# Side-chain swaps in a minibinder against a diguanylate cyclase

A binder for this site must cover a largely helical surface where greasy side chains lie among acidic and basic ones. Burying the first kind is favorable, but burying the second without a partner is costly. The target is a diguanylate cyclase from Mesorhizobium sp. L-8-10, possibly a single domain of it, and the binder has 73 residues. All structures and binding effects described here are computed, not measured.

Target sequence: MTGLANRAQFEARIAEICQSGGTGGVLMLIDLDGFKKVNDTLGHAIGDECLIEIARRLSAVCQSAELVARIGGDEFAVLFGPGASLQKVEGIARRIVRVAEEPMKCSGRVFRVGASLGYAFAEQETPTAVFTRADRALYAAKATGRRTFSGPQRAPDRCLP

Starting binder: MSVREERAAQWEDFLRSGRGETFIWLMAKEQGLDPDEAVRRIMRELRERRAAGRVDPDPHEAAKEIVRRILRE

A model of the two together, with the target as the first chain:
């Protein structure tokens, strides 16, 4: 439906990266805000079009990602390889939130959703550990009022001046 | 609202979300379990606990407890 990777592909990819001794990289977890209301109010056909359009927008913003996946009904994940600065990651997160809230038009109806996003840098840790940190960041974004992002305030610091 | 109501909402979110299943899948794989089987087994048990009115501990900790029990079998 969306053309994105599925949850199984996401699970295999994140586990594989961590098992190969990889370091760095970024996991982003994304929930849509208001998607249930779209389904309830406008029907599942329009809800499906919403998911397809969000997938298109994510793919456009995340061209440098190693994986863009839909891992649930209105849940998405993005994996980036190592080397991204905090500034770049924050910029991508901000763009995702911004583009997700842009109005959609489907079958003559104009509507919108929002997105909440949490991200974390992988720091020589298990897939479960990095997933948990990204998930907690997502919770923080939701607690702030949704339609925003959260993540570490500083990239993993291994700079020894 | 109350701590119990907040915990119940946490449980409902975990049980309905793909992120809950992903958490279990990753954790089970890291522990050497068949992760697909673990997701089915652990989600079933978590749903049973919730249906019985349980909201403690939080669902992530409850899942970890079940994995620890399975590993002792």
């Amino acid at each position: 439906m969306t053309g994105l990777a599925n949850r199984a592909q996401f699970e295999a990819r994140i586990a594989e990266i961590c098992q190969s001794g990889g370091t760095g990289g970024v996991l982003m977890l994304i929930d849509l805000d208001g998607f249930k209301k779209v389904n309830d109010t406008l029907g599942h056909a329009i809800g499906d079009e919403c998911l397809i359009e969000i997938a298109r927008r994510l793919s456009a913003v995340c061209q440098s990602a190693e994986l863009v996946a839909r891992i649930g009904g209105d849940e998405f994940a993005v994996l980036f390889g190592p080397g991204a600065s905090l500034q770049k990651v924050e910029g991508i997160a901000r763009r995702i939130v911004r583009v997700a809230e842009e109005p959609m038009k489907c079958s003559g109806r104009v509507f919108r959703v929002g997105a909440s996003l949490g991200y974390a840098f992988a720091e020589q840790e298990t897939p479960t550990a990095v997933f948990t940190r990204a998930d907690r960041a997502l919770y923080a974004a939701k607690a702030t009022g949704r339609r925003t992002f959260s993540g570490p305030q500083r990239a993993p610091d291994r700079c020894l001046p | 609202m109350s701590v119990r109501e907040e915990r119940a909402a946490q449980w409902e979110d975990f049980l309905r979300s793909g992120r809950g299943e992903t958490f279990i899948w990753l954790m089970a794989k890291e522990q050497g379990l068949d992760p697909d089987e673990a997701v089915r087994r652990i989600m079933r048990e978590l749903r049973e606990r919730r249906a019985a009115g349980r909201v403690d501990p939080d669902p992530h900790e409850a899942a970890k407890e079940i994995v620890r029990r399975i590993l002792r079998e």

Each mutant is made from, and compared with, the best design so far, called the parent sequence. Swaps are always in the binder, whose second helix forms most of the starting interface.

1. The T22F, E30L, H60L mutant is predicted to bind on par with the parent sequence. F22 keeps threonine's contacts with target F10 and F131 and also reaches R7 and I71, while L60 settles against target T132 and D135. L30 touches target E11 and P127 but gives up glutamate's hydrogen bonds to target T128. Added packing may offset the lost bonds, and the swaps are not kept.

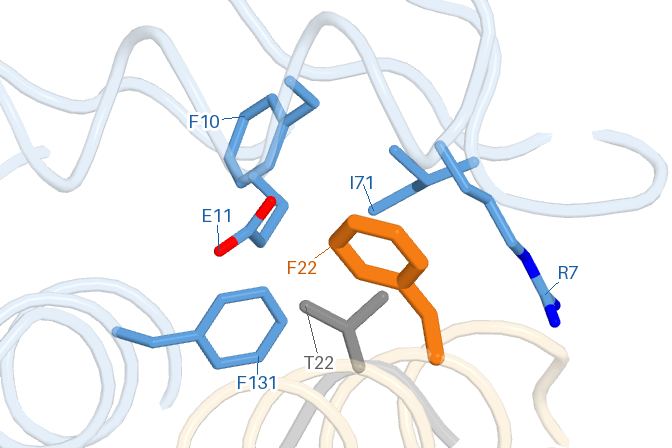
T22F near target R7, F10, I71 and F131, with the old side chain gray, the new one orange and target residues blue. Dashes in these pictures mark polar contacts in a single prediction; the discussion ignores those that don't recur across predictions.

2. Adding L26K, K29Y and E30A is expected to make binding far weaker, and no reliable complex emerges. In the parent, L26 lies against target I14, P127, T128 and F131, whereas K29 has no stable partner. A charge on that greasy patch and the removal of E30's hydrogen bonds are both plausible causes.

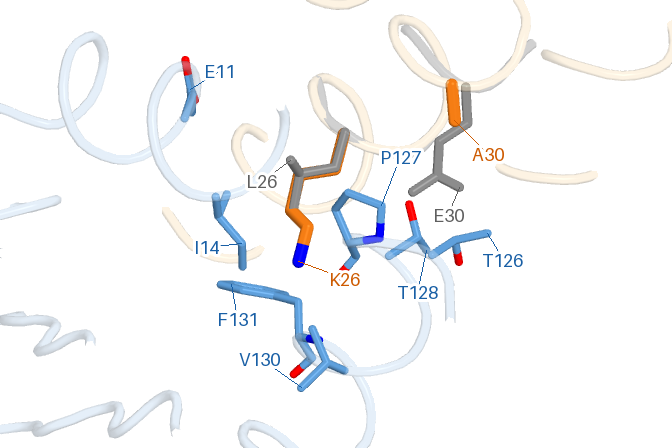
L26K and E30A, overlaid on the parent's pose, near target I14, P127, T128 and F131.

3. Swapped in together, M27R, K29I and E30W severely impair predicted binding. The binder's placement becomes uncertain, so no new contacts can be read. In the parent, both M27 and E30 hydrogen-bond to target T128, and bulkier replacements may disturb that arrangement.

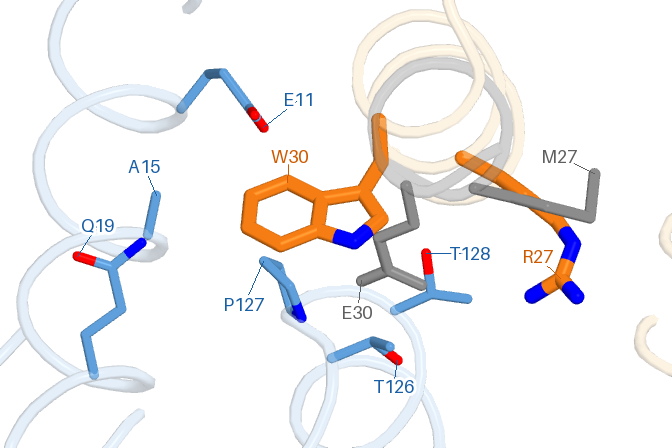
E30W and M27R near target T126, P127 and T128.

4. The R19D mutant will presumably bind far more weakly than the parent, as it yields no trustworthy model of the complex. R19 forms salt bridges with target D31, E75 and D135 while resting against target F131 and L138. Aspartate would bring a short, negative side chain to an already acidic cluster, which likely explains the loss.

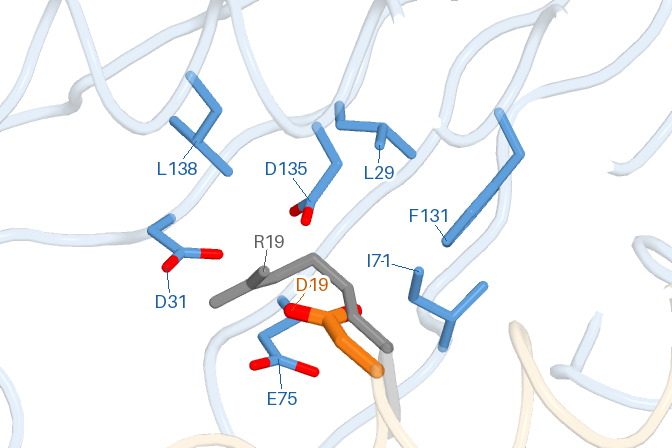
R19D, overlaid on the parent's pose, near target D31, E75, F131 and D135.

5. Adding T22K should weaken binding, by prediction. The lysine pairs with target E11 but leaves target F10 and brings its charge close to target R7, which loses its salt bridge to binder E21. New bridges from binder D58 and D61's forerunner E61 to target R136 evidently do not compensate. A positive charge seems ill suited to this spot beside an arginine.

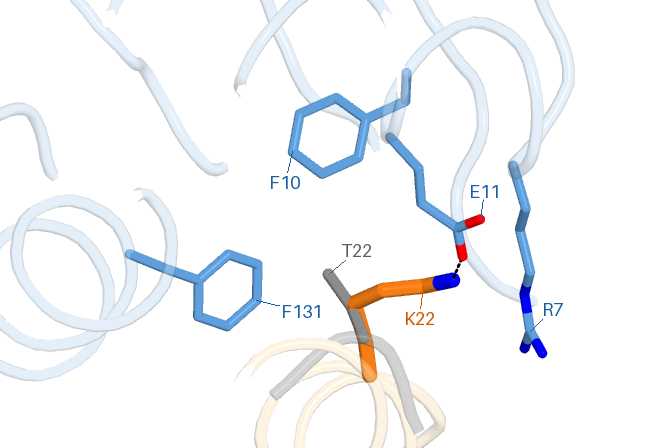
T22K near target R7, F10, E11 and F131.

6. Combined, T22K, W25N and L26Y sharply reduce modelled binding and leave no dependable pose. T22K is already unfavorable alone. Removing W25 from target E11, or fitting tyrosine into L26's niche, may add to the damage, but their shares cannot be separated.

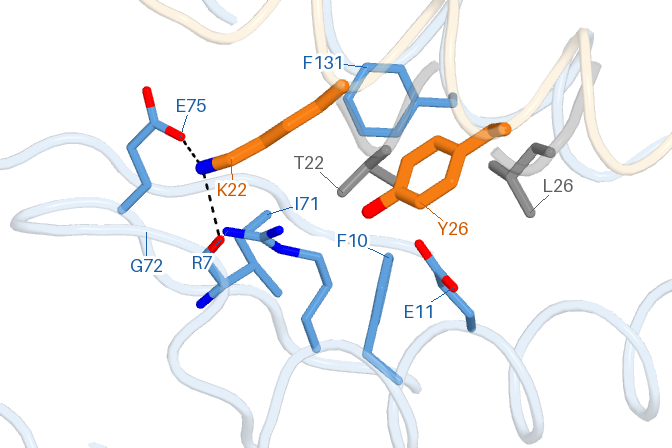
L26Y and T22K near target R7, F10, E11 and F131.

7. The F23L mutant is predicted to bind more strongly than the parent. Phenylalanine rests on target T128, while leucine touches both T128 and F131. Elsewhere, binder E6 gains a backbone hydrogen bond with target Y139, and binder D58 pairs with target R136. The smaller side chain may let the helix seat better, and F23L joins the parent sequence.

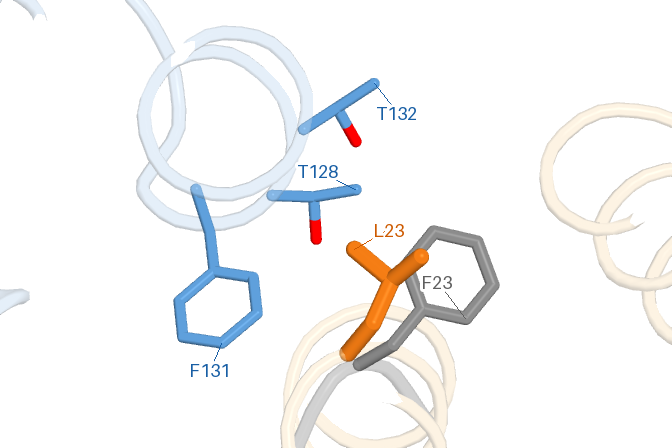
F23L near target T128, F131 and T132.

8. Adding G18Q, L26K and M27W is expected to weaken binding greatly, with no credible docking arrangement. In the parent, G18 makes a backbone hydrogen bond with target E75, and M27 one with target T128. Larger residues could crowd these close approaches, and lysine again replaces the leucine covering target P127 and F131.

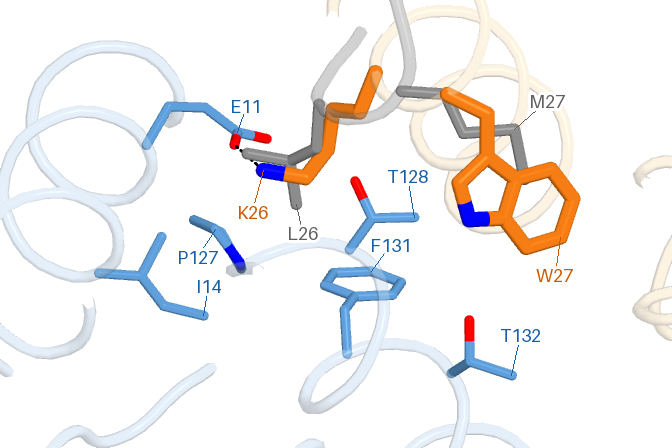
L26K and M27W near target I14, P127, T128 and F131.

9. Swapped into the parent, A38S leaves predicted binding essentially unaltered. Neither alanine nor serine at this third-helix position holds a lasting contact with the target, so the hydroxyl has little to offer. The swap is dropped.

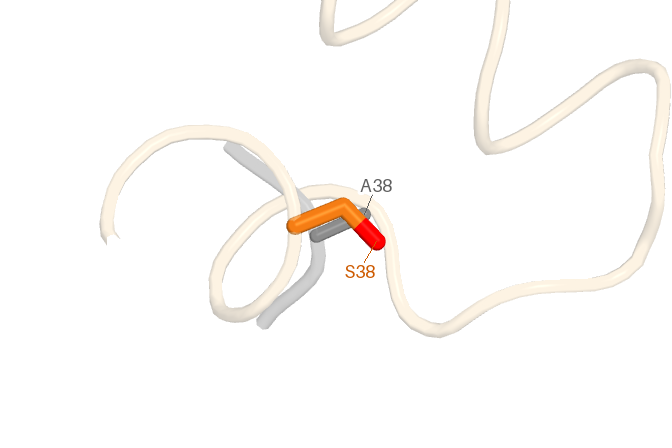
A38S, with no target residue near enough to be drawn.

10. The E30K mutant is expected to show far weaker binding than the parent. Glutamate lies against target T126 and T128 and hydrogen-bonds to T128, including its backbone. Lysine merely grazes T126, and binder M27 also loses its bond to T128. The carboxylate probably caps the start of a target helix, where exposed backbone NH groups welcome a negative charge and disfavor a positive one.

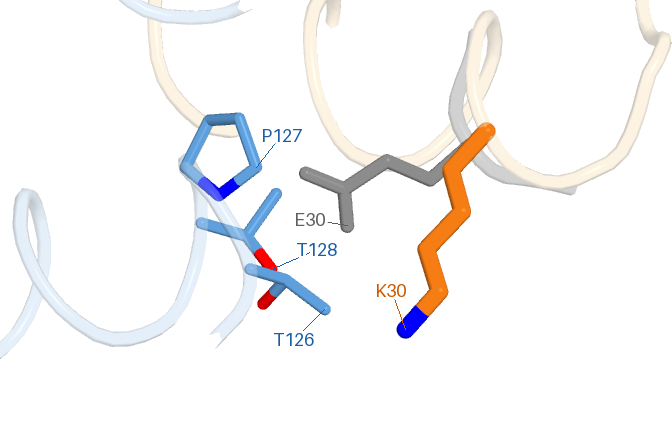
E30K near target T126, P127 and T128.

11. Adding W25H should make binding tighter, according to the prediction. Tryptophan only leans on target E11, whereas histidine also hydrogen-bonds to it, and binder K29 gains a salt bridge to the same glutamate. These polar partners appear to outweigh the lost bridge between binder E21 and target R7. W25H is carried forward.

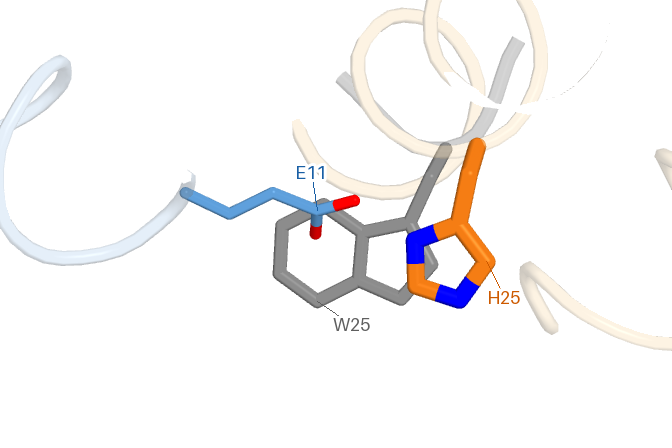
W25H beside target E11.

12. Introduced together, A9L, F14V and M27K greatly impair computed binding. A9 and F14 only brush target Y139 and D135, and their replacements have no steady partner. K27 still touches target T128 but lacks M27's backbone hydrogen bond, and binder E6 and Q10 lose contacts with Y139. The interface seems to loosen in two regions, with no single swap clearly responsible.

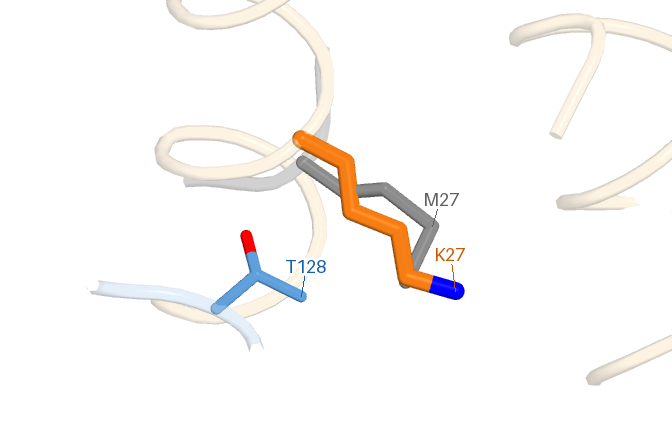
M27K beside target T128.

13. The E6I mutant will presumably bind about as well as the parent. Isoleucine preserves the hydrogen bond to target Y139, as expected if that bond needs only the binder's backbone. The parent keeps E6.

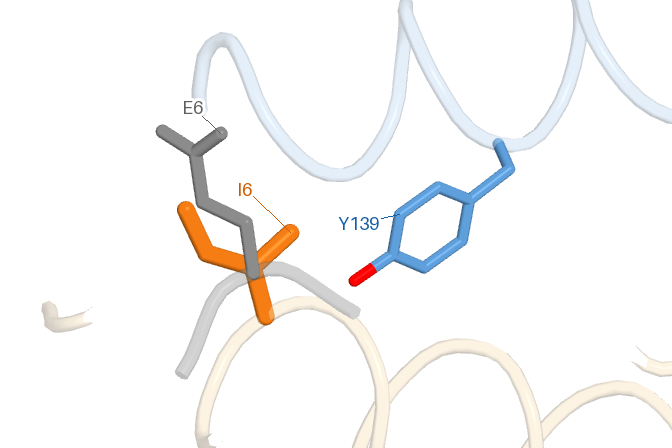
E6I beside target Y139.

14. Adding G18A, T22I and E61D is predicted to tighten binding. A18 retains the backbone bond to target E75, and D61 retains the salt bridge to target R136. I22 extends threonine's current contacts, target R7 and F131, to E11 and I71, and binder E21 pairs with R7 again. Fuller nonpolar packing is a likely contributor, though the swaps are not tested separately. All three enter the parent sequence.

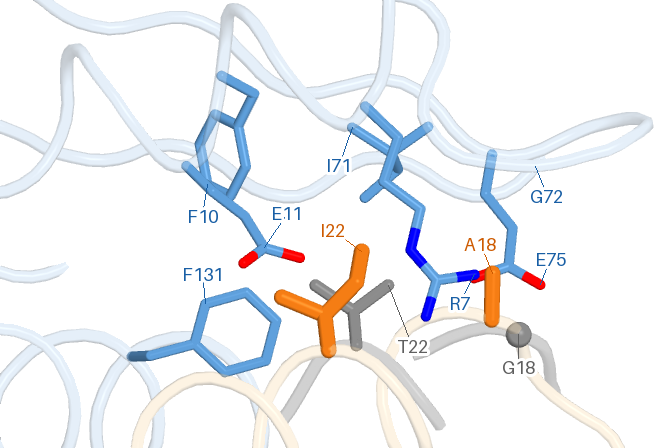
T22I and G18A near target R7, E11, I71, E75 and F131.

15. Swapped in as a set, D13P, A18K and I22V badly impair modelled binding. Proline forfeits D13's salt bridge to target K142 and its packing on target Y139, and may distort the first helix. K18 touches target G72 but loses the bond to E75, while the shorter V22 no longer reaches target E11 or I71. Any of these losses could matter.

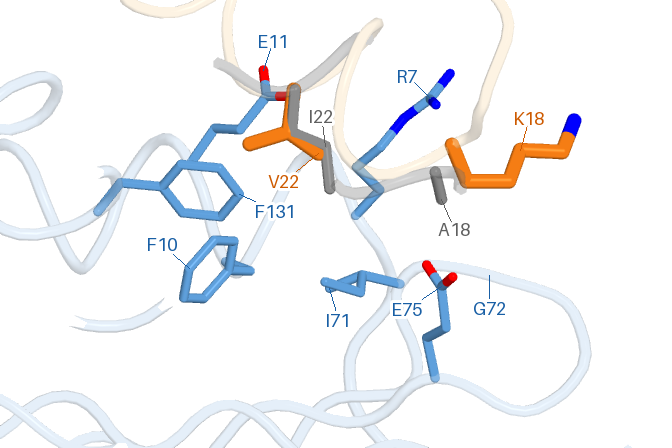
I22V and A18K near target E11, I71, G72 and E75.

16. The E6R, A9G, L23A mutant is expected to bind more strongly than the parent. R6 keeps the backbone bond to target Y139, which G9, like alanine, only skims. A23 stays on target F131 but leaves T128, and binder H60 gains a hydrogen bond to target T132. Less bulk at position 23 may allow a closer fit, but the contacts do not clearly explain the gain. All three swaps are kept.

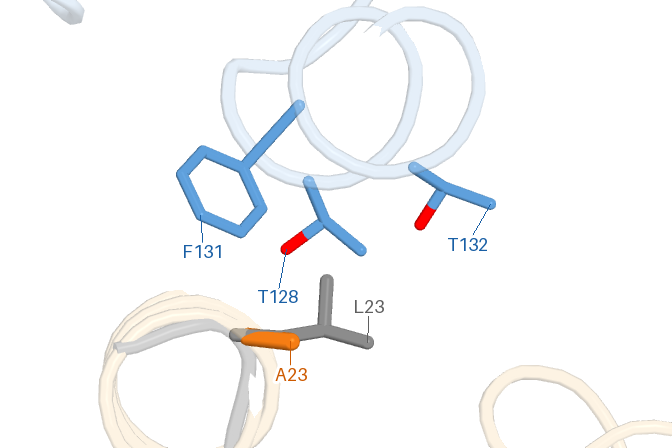
L23A near target T128, F131 and T132.

17. Adding R19Y, I22W and K29R should, by prediction, make binding weaker. Y19 hydrogen-bonds to the backbone of target I30 and F76. W22 spreads onto target F10 and A77 and hydrogen-bonds to target E11, which also pairs with binder R29. However, arginine's salt bridges to target D31, E75 and D135 vanish, as does that between binder E21 and target R7. The extra aromatic packing probably cannot repay these lost charge pairs.

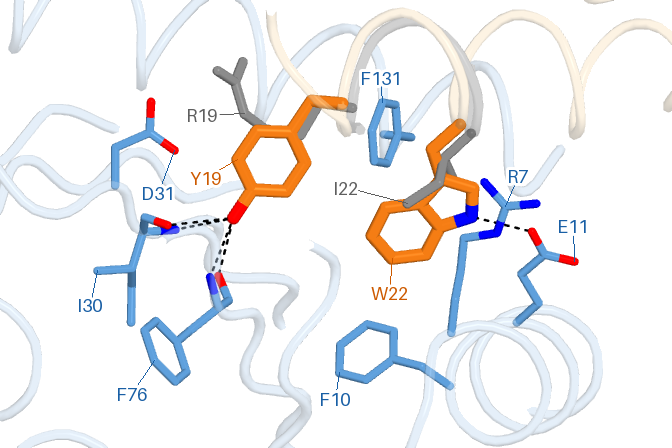
R19Y and I22W near target R7, F10, E11, D31 and F131.

The best design overall is mutant 16, which carries E6R, A9G, G18A, T22I, F23A, W25H and E61D relative to the start. It is predicted to bind far better than the starting binder, and its interface is modelled with confidence.

Final binder: MSVRERRAGQWEDFLRSARGEIAIHLMAKEQGLDPDEAVRRIMRELRERRAAGRVDPDPHDAAKEIVRRILRE

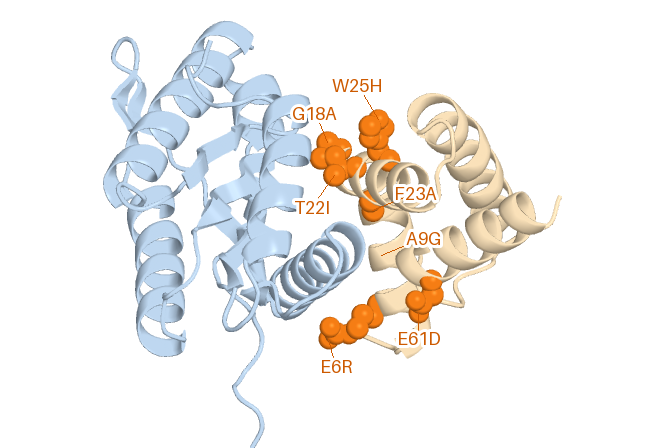
The final complex, with the target pale blue, the binder pale orange and side chains that differ from the start as orange spheres.

For this target, the predictions favor a helix held by complementary charges around a nonpolar middle. Binder position 19 calls for arginine, facing target D31, E75 and D135. Position 30 suits glutamate, bonded to target T128, although leucine is tolerated in one combination. Between them, the favored designs cover target F131 with isoleucine at 22, leucine at 26 and a residue smaller than phenylalanine at 23. They keep position 18 small, retain methionine at 27 and offer target E11 a histidine at 25. Around the edge, binder D13 pairs with target K142, E21 with R7, and D58 and D61 with R136, while binder H60 bonds to target T132 and D135.

The predictions most clearly disfavor aspartate at 19 and lysine at 22 or 30. Mutants with a charge at 26 or 27, or a large residue at 18, also fare poorly, though each carries other swaps as well.